# Reshaping a nanobody against a Thermobifida fusca monooxygenase

The surface this nanobody covers on the Thermobifida fusca monooxygenase consists of exposed strand residues and two neighbouring loops, one of which runs into a helix. It offers histidines, valines, a tryptophan and stretches of accessible backbone.

Target sequence, possibly one domain of the enzyme: MGDDEEEYHGTVTAVFDETEVTVTAHLAGHFDPLSGEYRWTGRLVADPELDRLFRQGQRAVLLRTPEGYAGKGELVEVNVWGGYRVRGRGRPPFAVPELSAEEI

Starting nanobody: QVQLVESGGGLVQAGGSLRLSCAASGSTSGIIGRGWYRQAPGKQRDFLAVIIYYGSTKYADSVKGRFTISRDNAKNTAYLQMNSLKVEDTAVYYCAAKVPYDLDGPYWGQGTQVTVSS

Computed backbone of the complex, before any changes:
């Protein structure tokens, strides 16, 4: 099923060099057979600390979910509602059963 | 569910002022932002102003300095103060409310007509 997409909605911890920010996020991802890697993207709900960090130039972020998954991402842009788009490649910050089975 | 009701529209002469209100009801505790848009006949709905839950605001360049968004959280109401109105501001004005889960866009009101005469 090449068109299936995993989604995560809930709390994430966004980890930066000097601080952590807890925010609500909506993330989604899929395996890209052309590149052979998982790709994921999403939106972090508006947060004043996140906005401060982005304005200061922070882009690289580690997202961690309460279930214990973590994924490296990059903050890309902000929308008019103050939400930051995030994207990443490889292991996502949420469960992907097929990815786990492929790693064994 | 969030319901939005605009009020305060009407006819006003160029150079005048008008204050729009947008009352929100329903499941309002999840609202992260309130906004105003407008749509003139035959045109797309245009962004005007937004206020985020922690107080940050943004404005379209076309209204910056003339329009001010504000809110009263106790009344679940957002406002748009429109000063120095021009005939080009004639449109249906829509309020919007954003919640965290909505991927497609905000909740919308039914709109209120603002007509600016010269």
């Amino acid at each position: 099923m090449g068109d299936d997409e995993e989604e995560y909605h809930g709390t994430v911890t966004a980890v930066f060099d000097e601080t952590e920010v807890t925010v609500t996020a909506h993330l989604a991802g899929h395996f890209d057979p052309l590149s052979g890697e998982y790709r994921w993207t999403g939106r972090l709900v508006a947060d004043p600390e996140l906005d401060r960090l982005f304005r200061q130039g922070q882009r690289a972020v580690l997202l961690r979910t309460p279930e214990g998954y973590a994924g490296k991402g990059e903050l890309v842009e902000v929308n008019v509602w103050g939400g930051y788009r995030v994207r990443g490649r490889g292991r996502p910050p949420f469960a992907v059963p097929e990815l786990s089975a492929e790693e064994i | 569910q969030v319901q939005l009701v605009e009020s305060g529209g009407g006819l006003v002469q160029a150079g005048g002022s008008l204050r729009l209100s947008c009352a929100a009801s329903g499941s309002t505790s999840g609202i992260i932002g309130r906004g105003w848009y407008r749509q003139a006949p035959g045109k797309q709905r245009d962004f005007l102003a937004v206020i985020i839950y922690y107080g940050s605001t943004k404005y379209a360049d076309s209204v910056k300095g003339r329009f001010t968004i504000s809110r009263d959280n106790a009344k679940n109401t957002a406002y748009l103060q429109m000063n120095s109105l021009k005939v080009e501001d004639t449109a249906v004005y829509y309020c919007a409310a954003k919640v965290p889960y909505d991927l497609d866009g905000p909740y919308w009101g039914q709109g209120t007509q603002v007509t600016v005469s010269s």

Residues are numbered sequentially along each chain, not by an antibody scheme. All structures and binding changes here are computed predictions, not experimental observations.

Initially, the binder surrounds the target's Trp81 with Val50, Ile52, Ala96, Lys98 and Pro106. Its CDR2 tyrosines, Tyr53 and Tyr54, meet the target's Ala46–Pro48 stretch, while CDR3 reaches the target's His9 and His26. Each mutant is built from, and compared with, the current lead.

## K58N

K58N in the binder gives what is likely a better binder than the starting design. Lys58, in CDR2, hydrogen-bonds to the backbone of the target's Asn79; Asn58 bonds to that of Val80 instead, and the binder's Pro100 gains contact with the target's Thr24. A short amide may hold this loop with less loss of flexibility than lysine. This mutant becomes the current lead.

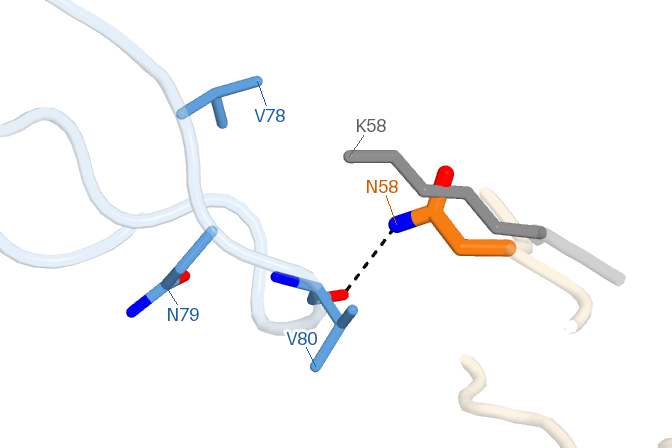
K58N beside the target's Val78, Asn79 and Val80, with the old side chain gray, the new one orange and target residues blue. Each close-up shows one of several predicted models, with close polar atoms joined by dashes; the text follows the consensus of the predictions, so the two can differ.

## Y53R and Y101F

If we introduce Y53R and Y101F, we see much looser predicted binding. Arg53 loses the tyrosine's hydrogen bond to the target's Ala46 backbone and finds no stable partner. In CDR3, Phe101 keeps the target's His9 but releases Thr24, as does the binder's Pro100. Either swap could be responsible, and neither is kept.

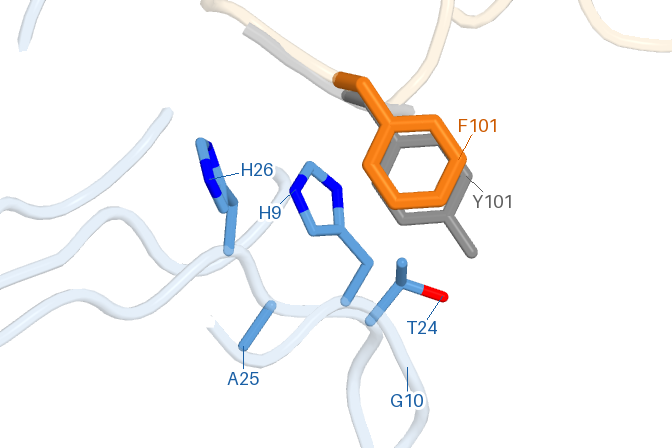
Y101F near the target's His9, Thr24 and His26.

## G35K

G35K is likely a large setback. The binder's Gly35, in CDR1, just grazes the target's Trp81, and with lysine there no reliable complex emerges. Glycine probably leaves room that a long, charged side chain would crowd.

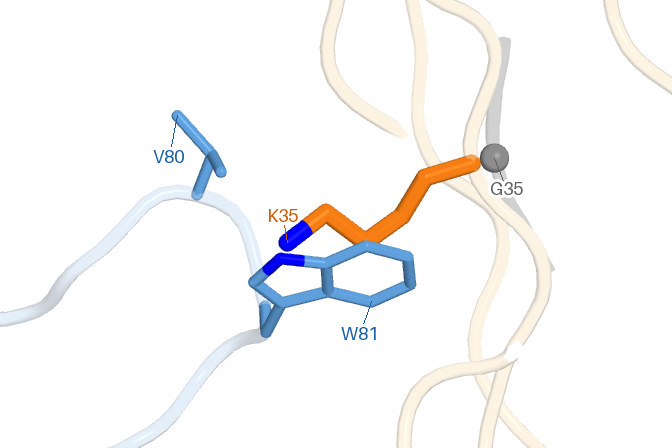
G35K, overlaid on the earlier pose, beside the target's Val80 and Trp81.

## G35Q and Y54F

G35Q with Y54F yields a predicted binder far poorer than the current lead. Glutamine adds bulk near the target's Trp81, while phenylalanine removes the hydroxyl from the ring lying against Ala46, Asp47 and Pro48. The binding mode is again uncertain. Crowding at position 35 would fit, but the second swap may contribute.

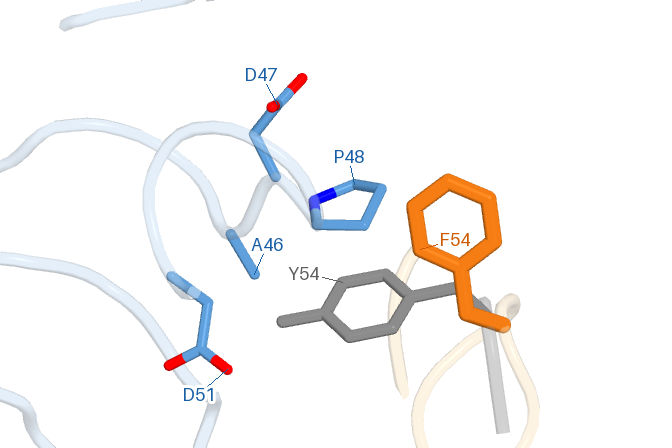
Y54F, overlaid on the earlier pose, near the target's Ala46, Asp47, Pro48 and Asp51.

## Y53Q

With Y53Q, we can expect looser binding. Like arginine, glutamine fails to preserve the hydrogen bond to the target's Ala46 backbone or make another lasting contact. Both can donate hydrogen bonds, which suggests that tyrosine's shape and rigidity matter as well as its polarity.

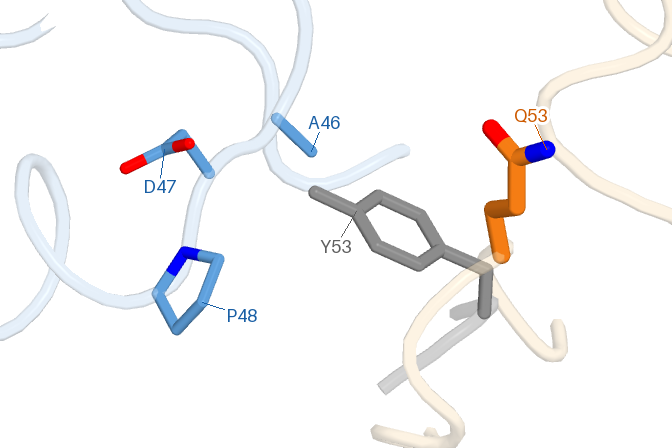
Y53Q beside the target's Ala46, Asp47 and Pro48.

## Y54D

Y54D is likely a major step backward. Tyr54 rests on the target's Ala46, Asp47 and Pro48, whereas the aspartate mutant cannot be placed with confidence. Losing the ring and bringing negative charge near the target's Asp47 and Asp51 are both plausible penalties.

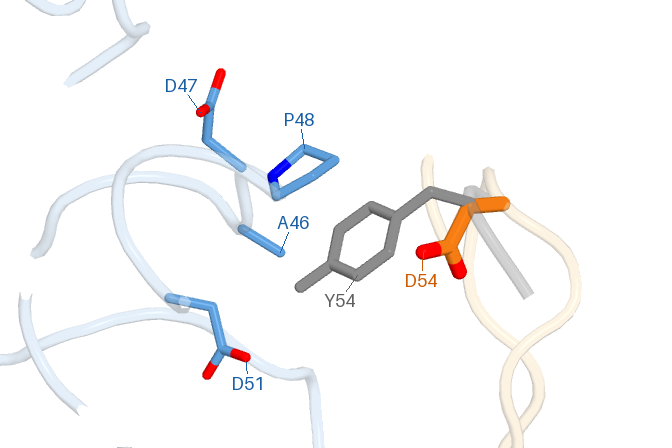
Y54D near the target's Ala46, Asp47, Pro48 and Asp51.

## I52L and P100R

I52L and P100R together likely make a better binder than the current lead. Leu52 packs against the target's Trp81, as isoleucine did. Arg100 keeps proline's contact with the target's Thr24 and adds a backbone hydrogen bond to His26, although the binder's Tyr101 lets go of His9. Replacing proline frees a backbone NH and relaxes the loop, which may help, but the two contributions cannot be separated. Both swaps are carried forward.

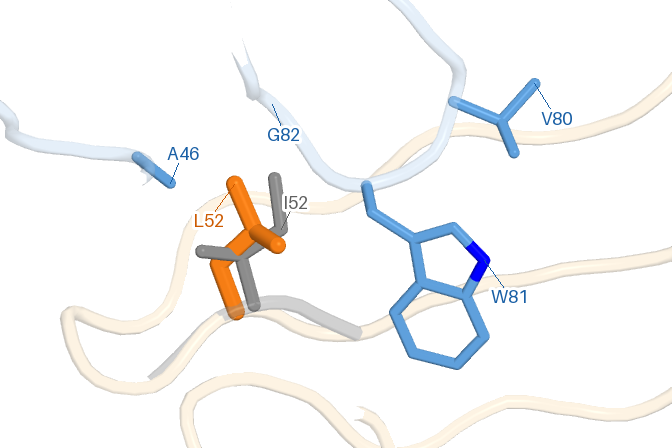
I52L among the target's Ala46, Val80, Trp81 and Gly82.

## L103I and G105D

If we introduce L103I and G105D into CDR3, predicted binding holds steady. Leu103 touches the target's His26, Arg43 and Val45, but Ile103 retains only His26, and the binder's Arg100 loses its backbone bond. Position 105 has no persistent target contact either way. The contacts do not explain why these losses are tolerated, and the current lead stands.

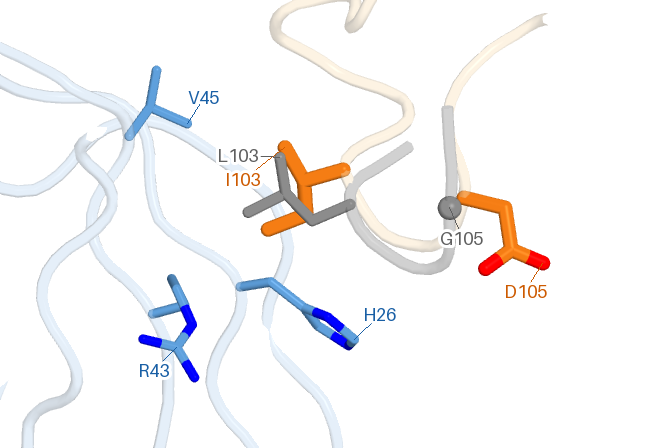
L103I and G105D, with the target's His26, Arg43 and Val45.

## V99F and L103I

V99F with L103I is likely an improvement. This time Ile103 keeps the target's His26 and trades Arg43 and Val45 for His9. Neither valine nor phenylalanine at binder position 99 steadily engages the target, so any effect there may come through shaping CDR3. Neither swap is tested alone, and the pair enters the current lead together.

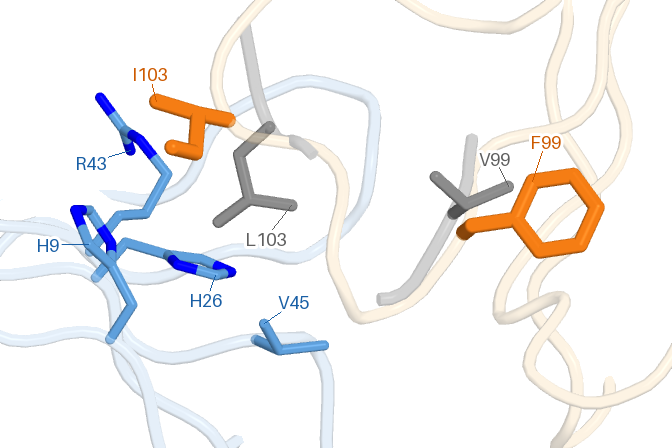
L103I and V99F, with the target's His9, His26, Arg43 and Val45.

## L52D and Y53F

L52D and Y53F likely leave a far poorer binder. In the current lead, Leu52 spans the target's Ala46 and Trp81, and Tyr53 bonds to the Ala46 backbone. The mutant has no dependable pose. Burying a carboxylate between nonpolar groups is probably costly, and losing the tyrosine hydroxyl may add to the damage.

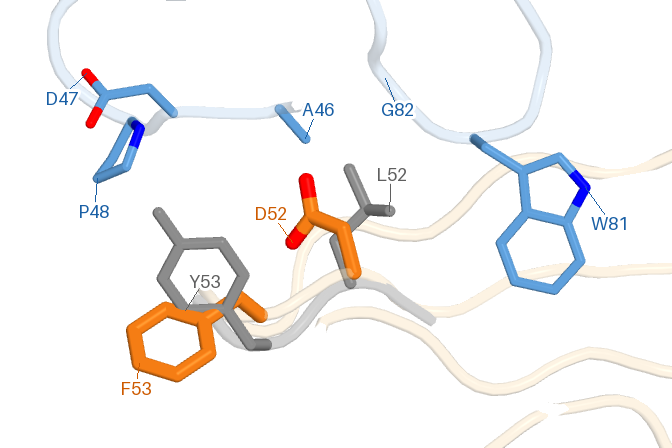
L52D and Y53F, overlaid on the earlier pose, near the target's Ala46, Asp47, Pro48 and Trp81.

## Y54F and I103L

With Y54F and I103L, the expected result is much looser binding. Phe54 keeps the target's Asp47 and Pro48 but exchanges Ala46 for Asp51. Leu103 gives up the target's His9 and touches Ala25, His26, Arg43 and Val45. Broader contact evidently need not mean a better fit. Tyrosine's hydroxyl may suit the acidic neighbourhood, though the reversion at 103 clouds that inference.

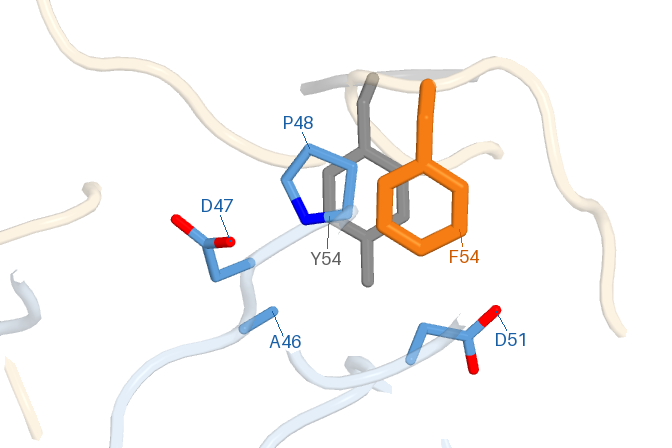
Y54F beside the target's Ala46, Asp47, Pro48 and Asp51.

## Y54S and Y101A

Y54S with Y101A is likely a severe setback. Ser54 makes no lasting contact, while position 101 goes from brushing the target's His26 to brushing Thr24. The binder's Leu52 and Tyr53 both lose Ala46, and its Ile32 slides from Val45 to Ala46. A hydroxyl without a ring seems insufficient at 54, although Y101A may share the blame.

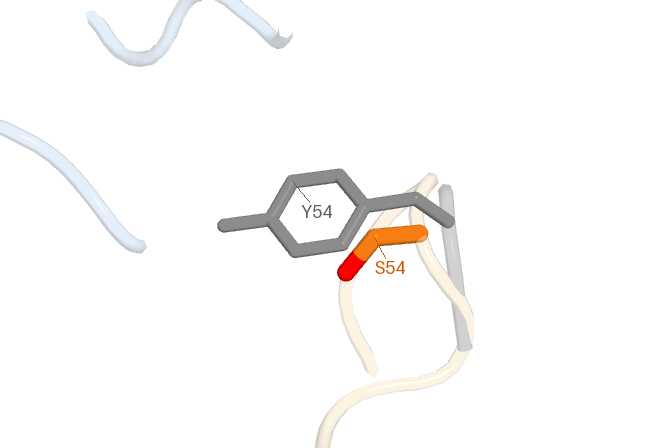
Y54S, with the old binder overlaid on the new pose and no target residue close enough to draw.

## R34I and Y101R

R34I and Y101R in the binder are predicted to perform far below the current lead. Arg34 only skims the target's Trp81, and Tyr101 only skims His26, yet replacing them leaves the pose unresolved. Such light contacts do not explain the result; these residues may support the binder's own loops.

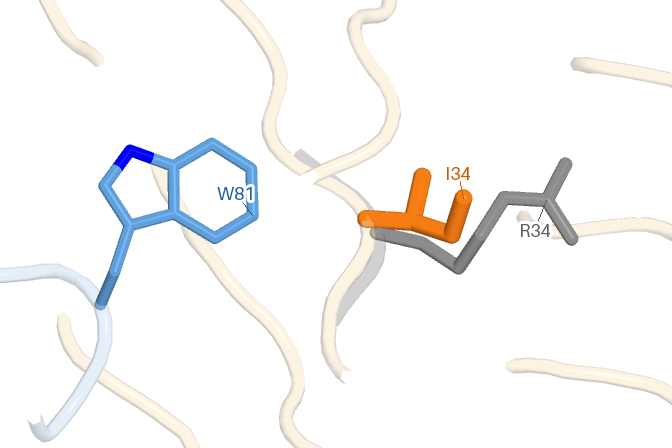
R34I, overlaid on the earlier pose, near the target's Trp81.

## I32M and I103L

If we introduce I32M and I103L, modelled binding loosens sharply. In CDR1, Met32 leaves the target's Val45 for Ala46 and Trp81, while Leu103 keeps His26 and exchanges His9 for Val45. The binder's Leu52 and Tyr53 lose Ala46, and its Arg100 loses Thr24. The longer methionine may displace its neighbours, but it is not the only change.

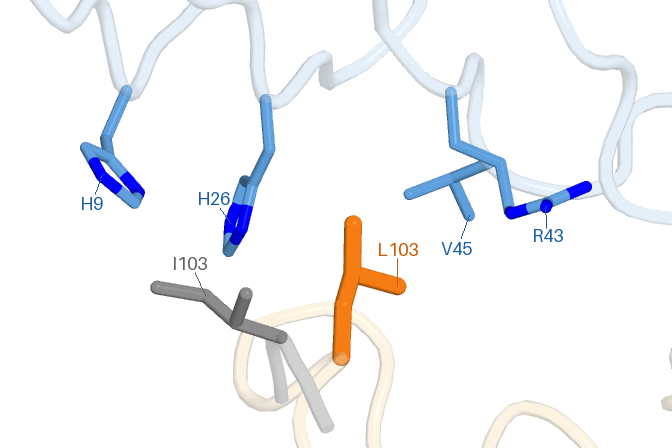
I103L with the target's His9, His26, Arg43 and Val45.

## I32L

I32L is likely a setback. Leu32 keeps the target's Val45 and adds Ala46, but the same three contacts from the binder's Leu52, Tyr53 and Arg100 disappear. Leucine and methionine both lack isoleucine's β-branch and both reach Ala46, suggesting that they intrude where CDR2 needs to sit.

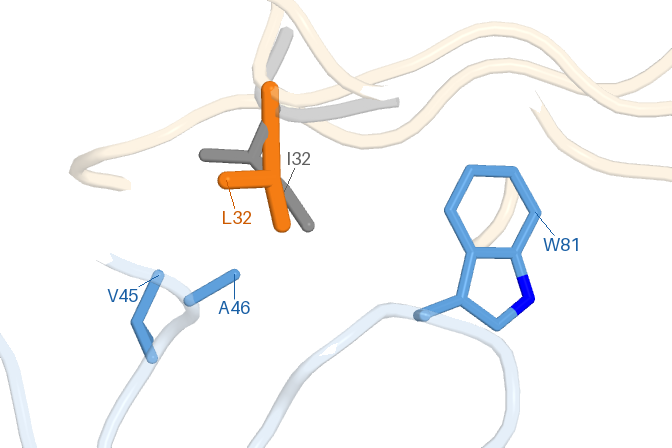
I32L beside the target's Val45, Ala46 and Trp81.

## Y54H and P106L

Y54H and P106L likely produce a much poorer binder than the current lead. His54 holds none of tyrosine's contacts, while Leu106, like proline, lies against the target's Trp81. The binder's Asn58 gains packing with Val80, and its Ile103 with Arg43 and Val45, but Leu52, Tyr53 and Arg100 suffer the same losses as with I32L. The smaller ring or an altered CDR3 could be the cause.

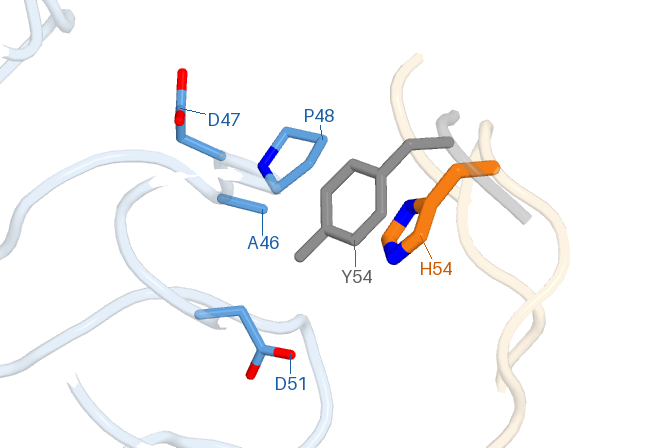
Y54H near the target's Ala46, Asp47, Pro48 and Asp51.

## The resulting design

The best design carries I52L, K58N, V99F, P100R and L103I. It is predicted to bind far better than the starting nanobody, with a confidently modelled interface.

Final sequence: QVQLVESGGGLVQAGGSLRLSCAASGSTSGIIGRGWYRQAPGKQRDFLAVILYYGSTNYADSVKGRFTISRDNAKNTAYLQMNSLKVEDTAVYYCAAKFRYDIDGPYWGQGTQVTVSS

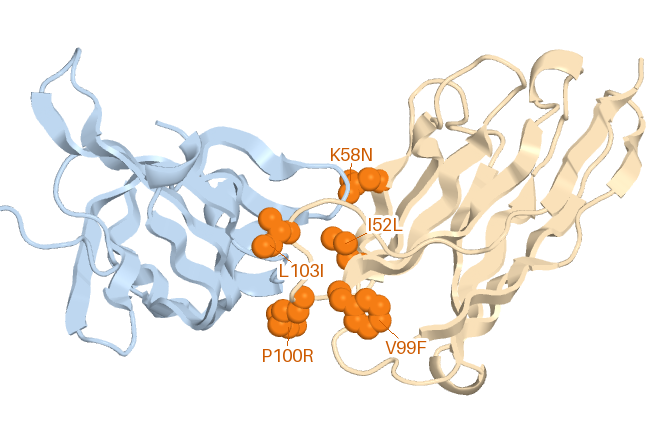
The final complex, with the target pale blue, the binder pale orange and side chains that differ from the start as orange spheres.

## What this target wants

The predictions favor a largely nonpolar enclosure for the target's Trp81, formed by the binder's Val50, Leu52, Ala96, Pro106 and the aliphatic stem of Lys98. The binder's framework Tyr37 adds a hydrogen bond to Trp81, while Phe47 and the short amide of Asn58 hold Val80.

Along the target's Val45–Pro48 stretch, they favor a β-branched isoleucine at binder position 32 and tyrosines at 53 and 54. At the target's His9, Thr24 and His26, they favor Arg100 and Ile103, supported perhaps by Phe99, although these arrive only in paired swaps.

The predictions argue against bulk at binder position 35, aspartate at 52 or 54, and any tested replacement of Tyr53 or Tyr54. Above all, they discourage new contacts that come at the expense of CDR2's hold on the target's Ala46.